# Reshaping a minibinder's interface with a Streptomyces HEAT repeat protein

Target, a HEAT repeat domain-containing protein from Streptomyces (possibly one domain of it): MTANSARKAYATPGGVEPLLLLAEVAATHPPVVDQVAERLHATARARIEGDCRFDAMKVLRALWQLTRDGRRVAPALVELVRICPPGGYPPTVVEPLEFLAEVATADPACAAEVAPRVRYLLDTDERPVRHDLWRAVLNDEALLAAVRVVVDAAEGAEA

Starting binder, 78 residues: MKIIELLKELEKIFKKKGKYDPELDKVFEKIRKELEKNGLPKLNVALDIIYDAMKEGKSAEEVLKQIKNFRKYLESLR

Backbone model:
């Protein structure tokens, strides 16, 4: 599969499954990893912009598994926290925050970059984002723990 | 942090009352003033959520969870 073919596959109407399969193949073929990672990242961004949150999460999981590089996934995950609802049909704010906590734990250098963004969302003037996020955090101890993992990793883990 | 002690006071009084009581308004006002003094006025949104839950008659368990979680967040800020 060439770079042009991977680009066309991701642009095809429908789901993201062909790109996810390409990511599995790329995991065993190091020379194509960066090109596939770029496709996964661009696709995640496009799905977020189109409010296709479920597909965006699937693509970001594949990108994380392929690269284990938190810097590639964390900005998109923060954006998902911003746009996901506090409850209802998944993904809600829960899934991307728990994923961020997982990433921050595995990649502490990323935590230093991400924590100010998460704190910004809790302080932002952008309504209803601040209210929705606080409603979720106040009612979910696991979600509070995820937020604290991201914040605490920024303060101490880089040593 | 004085805010953390005030949240503990709010929790204690609410446990005793079991529901909203006008006595609680004084504690909420003290917390709001402390948030402003500490440069954290935007965190009043969390207090508003807790206050509304009390006024709407949400269960005591739910309200106490919200107070505890807000206190834990503030404790992580040190």
């Amino acid at each position: 599969m060439t770079a042009n073919s991977a680009r066309k596959a991701y642009a095809t109407p429908g789901g993201v499954e062909p790109l996810l399969l390409l990511a599995e193949v790329a995991a065993t073929h190091p020379p194509v990893v960066d090109q596939v990672a770029e496709r996964l990242h661009a696709t995640a961004r496009a799905r977020i912009e189109g409010d296709c949150r479920f597909d965006a999460m699937k693509v970001l999981r594949a990108l994380w598994q392929l690269t284990r590089d938190g810097r590639r996934v964390a900005p998109a995950l923060v954006e998902l926290v911003r746009i996901c609802p506090p409850g209802g049909y998944p993904p809600t704010v829960v899934e991307p925050l728990e994923f961020l906590a997982e990433v921050a734990t595995a990649d502490p250098a990323c935590a230093a970059e991400v924590a100010p963004r998460v704190r910004y969302l809790l302080d932002t003037d952008e309504r209803p984002v601040r209210h929705d996020l606080w409603r979720a955090v106040l009612n979910d101890e696991a979600l509070l723990a995820a937020v604290r993992v991201v914040v605490d990793a920024a303060e101490g883990a880089e040593a | 942090m004085k805010i953390i002690e005030l949240l503990k006071e709010l929790e204690k009084i609410f446990k005793k009352k079991g529901k909203y009581d006008p006595e609680l308004d004084k504690v909420f006002e003290k917390i709001r003033k402390e948030l402003e003094k500490n440069g954290l006025p935007k965190l009043n949104v969390a207090l508003d959520i807790i206050y509304d839950a009390m006024k709407e008659g949400k269960s005591a368990e739910e309200v106490l969870k919200q107070i505890k979680n807000f206190r834990k967040y503030l404790e992580s800020l040190r």

The site is mostly helical. Target Trp134, Leu138 and Leu144 offer nonpolar surface, alongside polar Asn139, acidic Asp123, Asp125 and Glu141, and several arginines. The binder meets it with helices 3 and 4. Throughout, residues numbered above 100 are the target's and the rest are the binder's.

All structures and binding effects here are computed, with no experimental measurement behind them.

## 1. L43Q, K68L, Y73R, L77Q

Relative to the starting design, our first running best, L43Q/K68L/Y73R/L77Q is predicted to bind worse. Binder Leu43 and Tyr73 originally rest on target Trp134, Tyr73 also meets Leu122, and Lys68 pairs with Glu141. The mutant has no reliable pose, but losing both nonpolar packing and a salt bridge is a plausible cause.

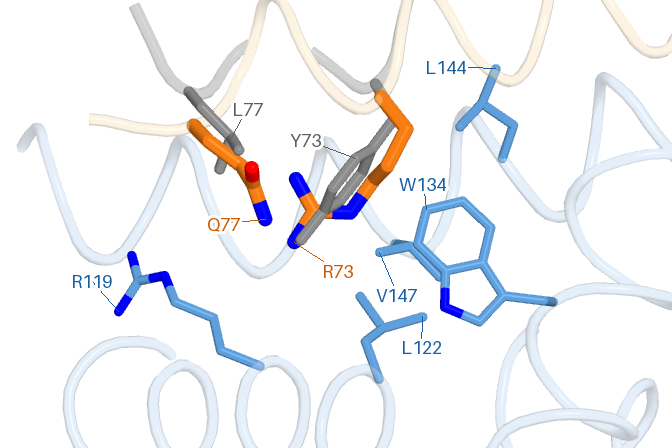
Y73R and L77Q near target Arg119, Leu122 and Trp134, with old side chains gray, new ones orange and target residues blue. Dashes in these pictures mark polar contacts in a single prediction; the text goes by what most predictions agree on, which may be fewer bonds.

## 2. Q66R, F70E

Q66R/F70E is predicted to be strongly unfavorable for binding. Binder Gln66 hydrogen-bonds to target Asn139, while Phe70 covers Trp134 and Leu138. The mutant cannot be placed confidently. Burying a carboxylate against those nonpolar residues would be costly, though either replacement could be responsible.

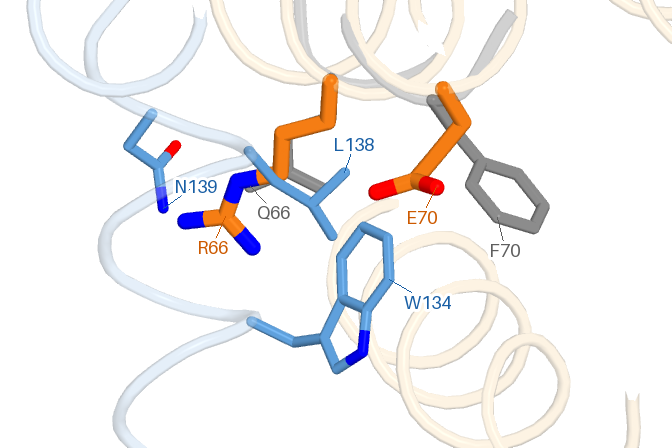
Q66R and F70E, laid onto the earlier pose, beside target Trp134, Leu138 and Asn139.

## 3. K42R, L43R, I49E, K72R

For K42R/L43R/I49E/K72R, the computed result is weaker binding. Binder Ile49 nestles among target His131, Trp134, Arg135 and Leu138, where glutamate would probably lose hydration. That is only a suspicion, given the accompanying replacements and an uncertain pose.

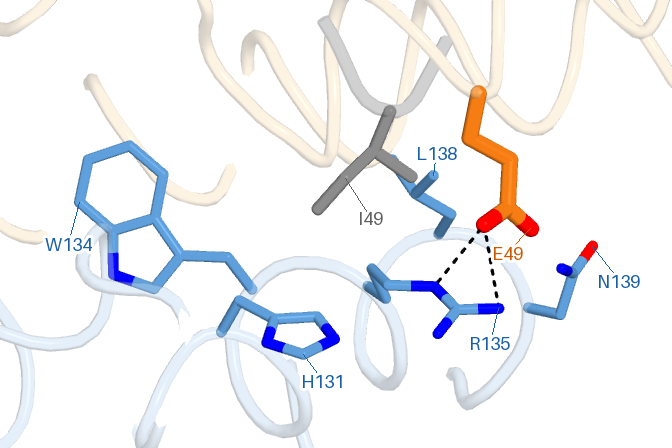
I49E among target His131, Trp134, Arg135 and Leu138.

## 4. S76M, L77M

With S76M/L77M, predicted affinity climbs. Binder Ser76 meets only target Arg148, whereas Met76 also reaches Leu144. Met77 grazes Arg119, as leucine does, and now brushes Val151. Long, flexible side chains seem to extend the nonpolar contact along helix 4, and both replacements enter the running best.

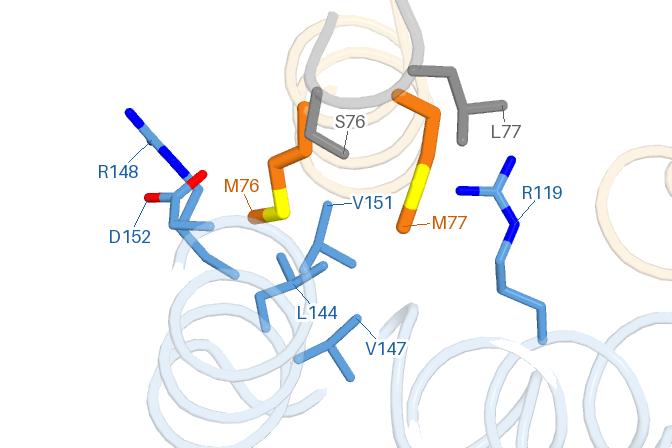
S76M and L77M near target Arg119, Leu144, Arg148 and Val151.

## 5. K42Y, M76K

The predicted verdict on K42Y/M76K is unfavorable. Binder Tyr42 still leans on target Asp123, but lacks lysine's hydrogen bond to that backbone and its salt bridge with Asp125. Lys76 gains a backbone hydrogen bond to Arg148 but gives up Leu144. Binder Phe70 also loses Trp134 and Tyr73 loses Leu122, so the cost may be distributed.

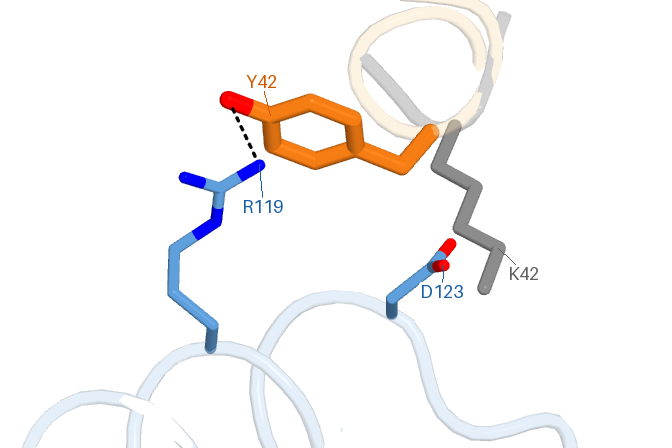
K42Y near target Arg119 and Asp123, with the old binder laid onto the new pose.

## 6. N69T, M77F

The modelled effect of N69T/M77F on binding is negative. Binder Thr69 keeps asparagine's packing against target Leu138 and Leu144 but loses its hydrogen bond to the Leu138 backbone, perhaps for lack of reach. Binder Phe70 loses Leu138 too. Firmer contact from Phe77 to Arg119 and Val151 apparently does not compensate.

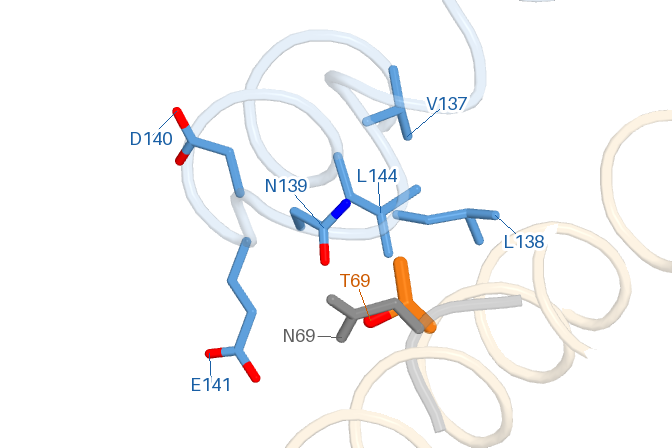
N69T beside target Leu138, Glu141 and Leu144.

## 7. E62T, Y73W

Relative to the running best, E62T/Y73W is predicted to bind better. Binder Trp73 retains tyrosine's contacts with target Leu122, Trp134 and Leu144, and adds Val137, Val147 and Arg148. Thr62 merely skims Asn139, where glutamate has no steady contact. The broader ring is the likelier explanation, although it is not tested alone. Both replacements carry forward, even though binder Lys42 loses its polar links to Asp123 and Asp125.

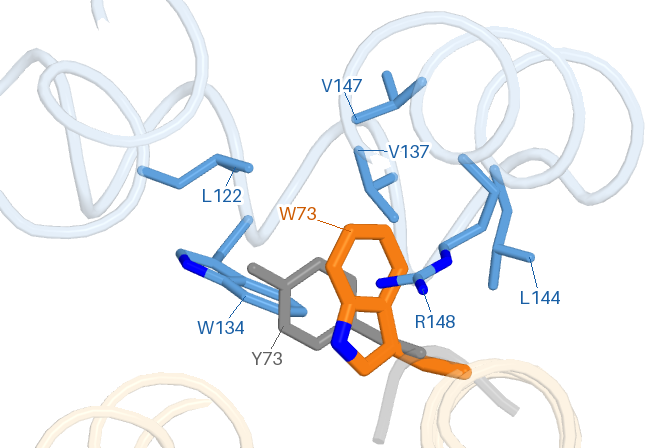
Y73W among target Leu122, Trp134, Val137, Leu144, Val147 and Arg148.

## 8. V45L, Q66I

V45L/Q66I is expected to be very unfavorable for binding. Binder Val45 fits against target Arg130, His131 and Trp134, where leucine might crowd. Isoleucine cannot reproduce the side-chain hydrogen bond from Gln66 to Asn139. No dependable pose emerges to check either idea.

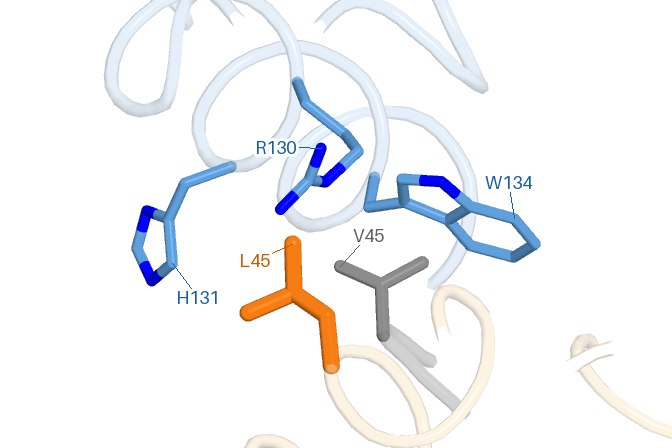
V45L beside target Arg130, His131 and Trp134.

## 9. I49N, N69F

Computed binding for I49N/N69F is far weaker. The mutant puts a polar amide into binder Ile49's largely nonpolar seat and removes the amide that bonds position 69 to target Leu138. Both look mismatched, though the new arrangement is unresolved.

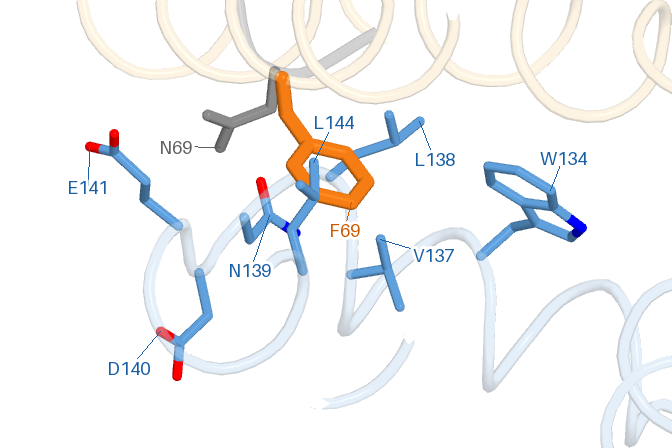
N69F, laid onto the earlier pose, near target Leu138, Glu141 and Leu144.

## 10. V45F, I49A, W73I, M76K

With V45F/I49A/W73I/M76K, predicted affinity drops sharply. Around target Trp134, binder position 45 grows while 49 and 73 shrink, and a charge replaces Met76 beside Arg148. Disrupted packing and repulsion are reasonable guesses in the absence of a trustworthy pose.

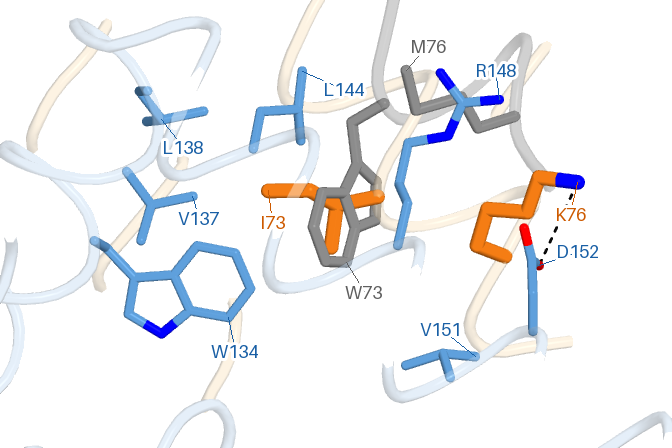
W73I and M76K near target Trp134, Leu144 and Arg148.

## 11. A46Q, I49M, K72Q, M76S

The prediction for A46Q/I49M/K72Q/M76S is strongly unfavorable. Binder Ala46 lies against target Trp134 and Leu138, possibly leaving no room for glutamine. The other replacements remove Ile49's branching, Lys72's charge pairing with Glu141, and Met76's reach toward Leu144. The mutant's placement is uncertain, and the blame cannot be divided.

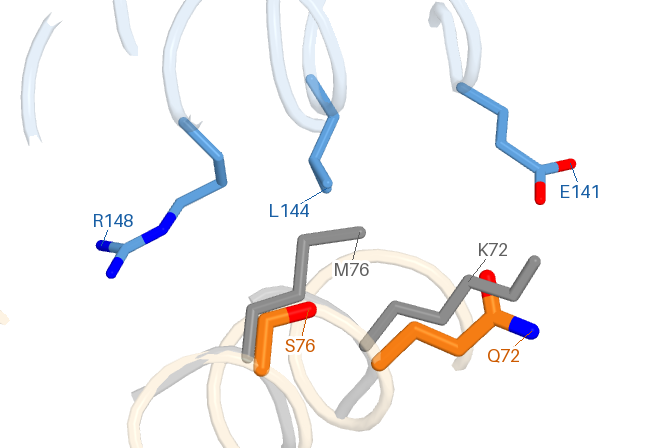
M76S and K72Q, laid onto the earlier pose, near target Glu141, Leu144 and Arg148.

## 12. Q66I, N69F

The modelled effect of Q66I/N69F on binding is strongly negative. Binder Gln66 and Asn69 hydrogen-bond to target Asn139 and the Leu138 backbone, which neither new side chain can do. No convincing pose results. As in mutants 8 and 9, this patch may need polar partners more than added hydrophobicity.

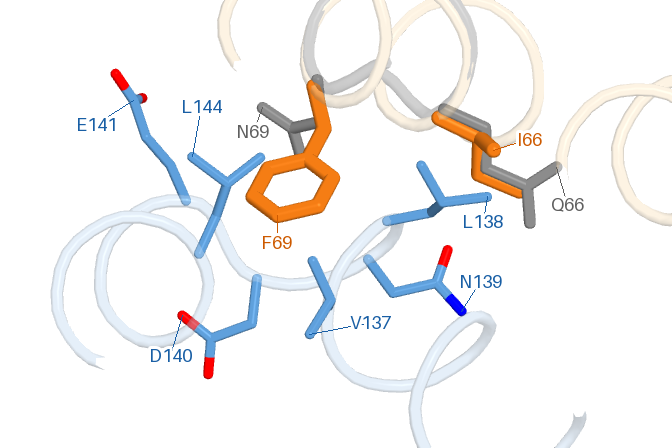
N69F and Q66I, laid onto the earlier pose, beside target Leu138 and Asn139.

## 13. L43M, I50V

Relative to the running best, L43M/I50V is expected to bind worse. Binder Met43 meets target Trp134 as leucine does, Val50 loses isoleucine's faint touch on Leu138, and Lys42 regains its bond to the Asp123 backbone. These small shifts do not clearly explain the result.

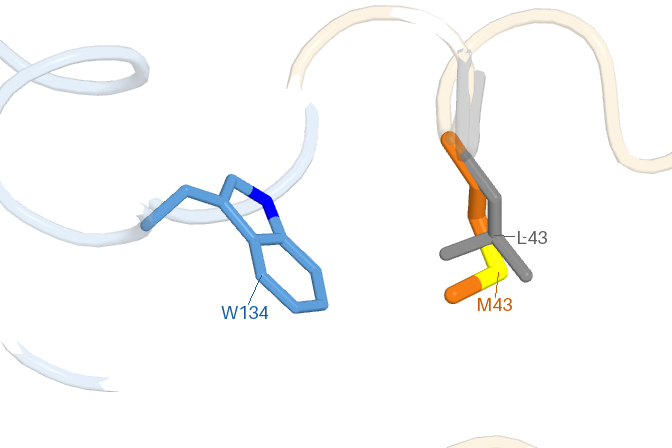
L43M beside target Trp134.

## 14. K16E, D25N, K42I, L43R

K16E/D25N/K42I/L43R is predicted to be favorable for binding. Binder Arg43 keeps leucine's contact with target Trp134 and adds a salt bridge to Asp123, a pairing that suits its long stem and charged tip. Position 42 moves from Asp123 to Asp125 and Arg130, while 16 and 25 make no steady target contact.

Elsewhere, binder Ile50 settles on Leu138, Met76 reaches Val147 and Asn69 bonds to Glu141, though Lys72 loses Glu141 and Val45 loses Arg130. All four replacements join the running best. L43R also appears in mutant 3, so its companions evidently matter.

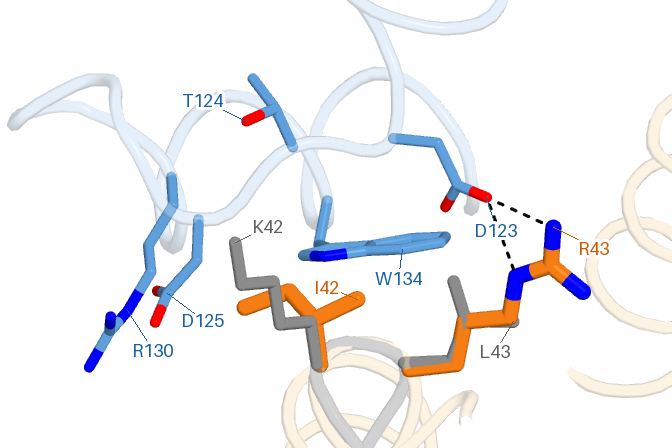
K42I and L43R near target Asp123, Asp125, Arg130 and Trp134, with the old binder laid onto the new pose.

## 15. V45Y, Q66I, F70T, M76L

For V45Y/Q66I/F70T/M76L, computed binding is much weaker. Possible causes include crowding at binder position 45, loss of Gln66's bond to target Asn139, and removal of Phe70's ring from Trp134 and Leu138. Without a settled pose, leucine's fit at Val147 and Arg148 remains unknown.

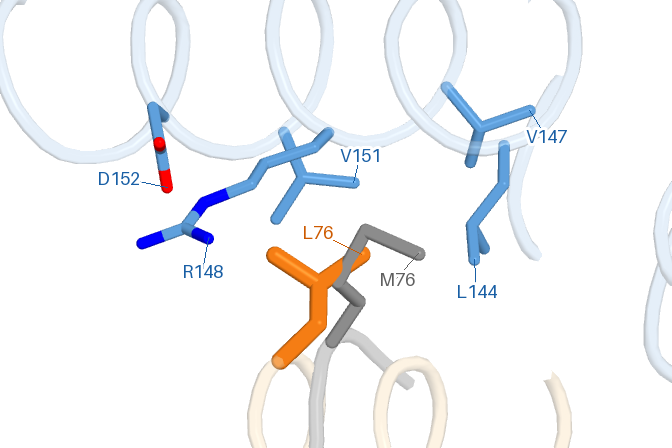
M76L near target Leu144, Val147 and Arg148.

## 16. R43F, M77F

With R43F/M77F, expected affinity falls steeply. Binder Phe43 stays on target Trp134 but forfeits the Asp123 salt bridge, and Ile50 loses Leu138. Phe77 keeps Arg119 and adds Val151. The missing charge pair is a likely cause, though M77F, shared with mutant 6, may contribute.

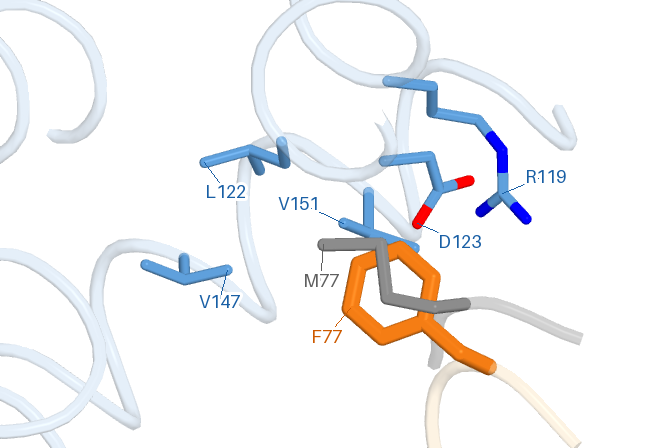
M77F near target Arg119, Asp123 and Val151.

## 17. V45L, K65A, F70A, M77F

V45L/K65A/F70A/M77F comes out as highly unfavorable in the prediction. Alanines remove binder Lys65's means of bonding to the target Asn139 backbone and Phe70's cover over Trp134 and Leu138. Those losses could explain it, but the pose is unreliable and the other replacements also occur in poorer mutants.

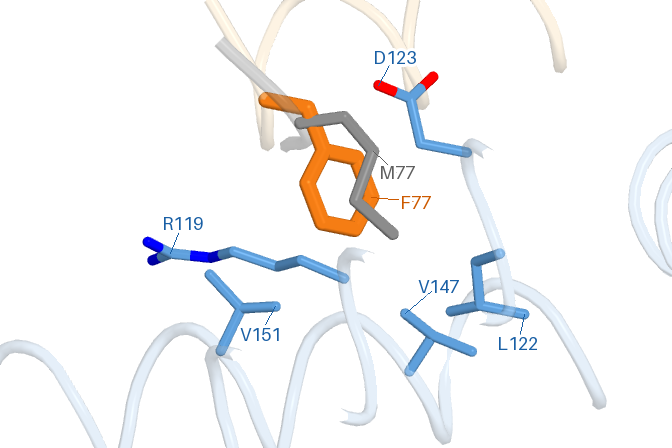
M77F beside target Arg119, Leu122, Val147 and Val151.

## The resulting design and what the target wants

The overall best is mutant 14, predicted to bind far better than the start. It carries K16E, D25N, K42I, L43R, E62T, Y73W, S76M and L77M.

Final sequence: MKIIELLKELEKIFKEKGKYDPELNKVFEKIRKELEKNGLPIRNVALDIIYDAMKEGKSAETVLKQIKNFRKWLEMMR

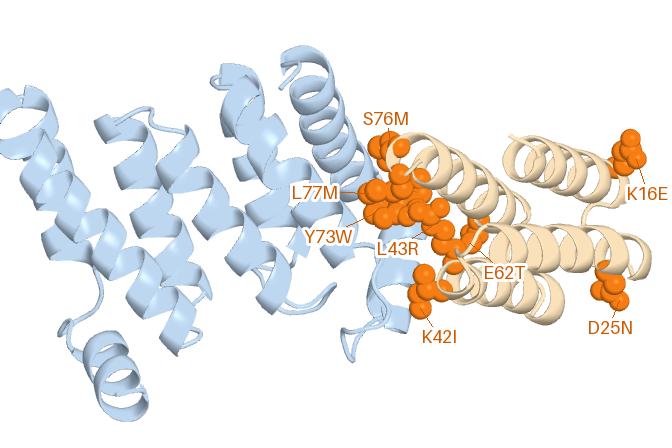
The final complex, with the target pale blue, the binder pale orange and side chains that differ from the start as orange spheres.

Because replacements always come in groups, preferences at single positions are inferences. The predictions favor close nonpolar packing around target Trp134 and Leu138, from compact binder Val45 and Ala46, branched Ile49 and Ile50, and aromatic Phe70. They favor a broad ring at 73, where tryptophan spans target Leu122, Trp134, Val137, Leu144 and Val147, followed by flexible methionines at 76 and 77.

Around that core, they favor specific polar partners: binder Lys65 and Gln66 for target Asn139, Asn69 for Glu141 and the Leu138 backbone, and Arg43, alongside Ile42, for Asp123. They argue against polar or truncated side chains at 49, 70 and 73, extra bulk at 45 and 46, hydrophobic replacements at 66 and 69, lysine at 76 and phenylalanine at 77.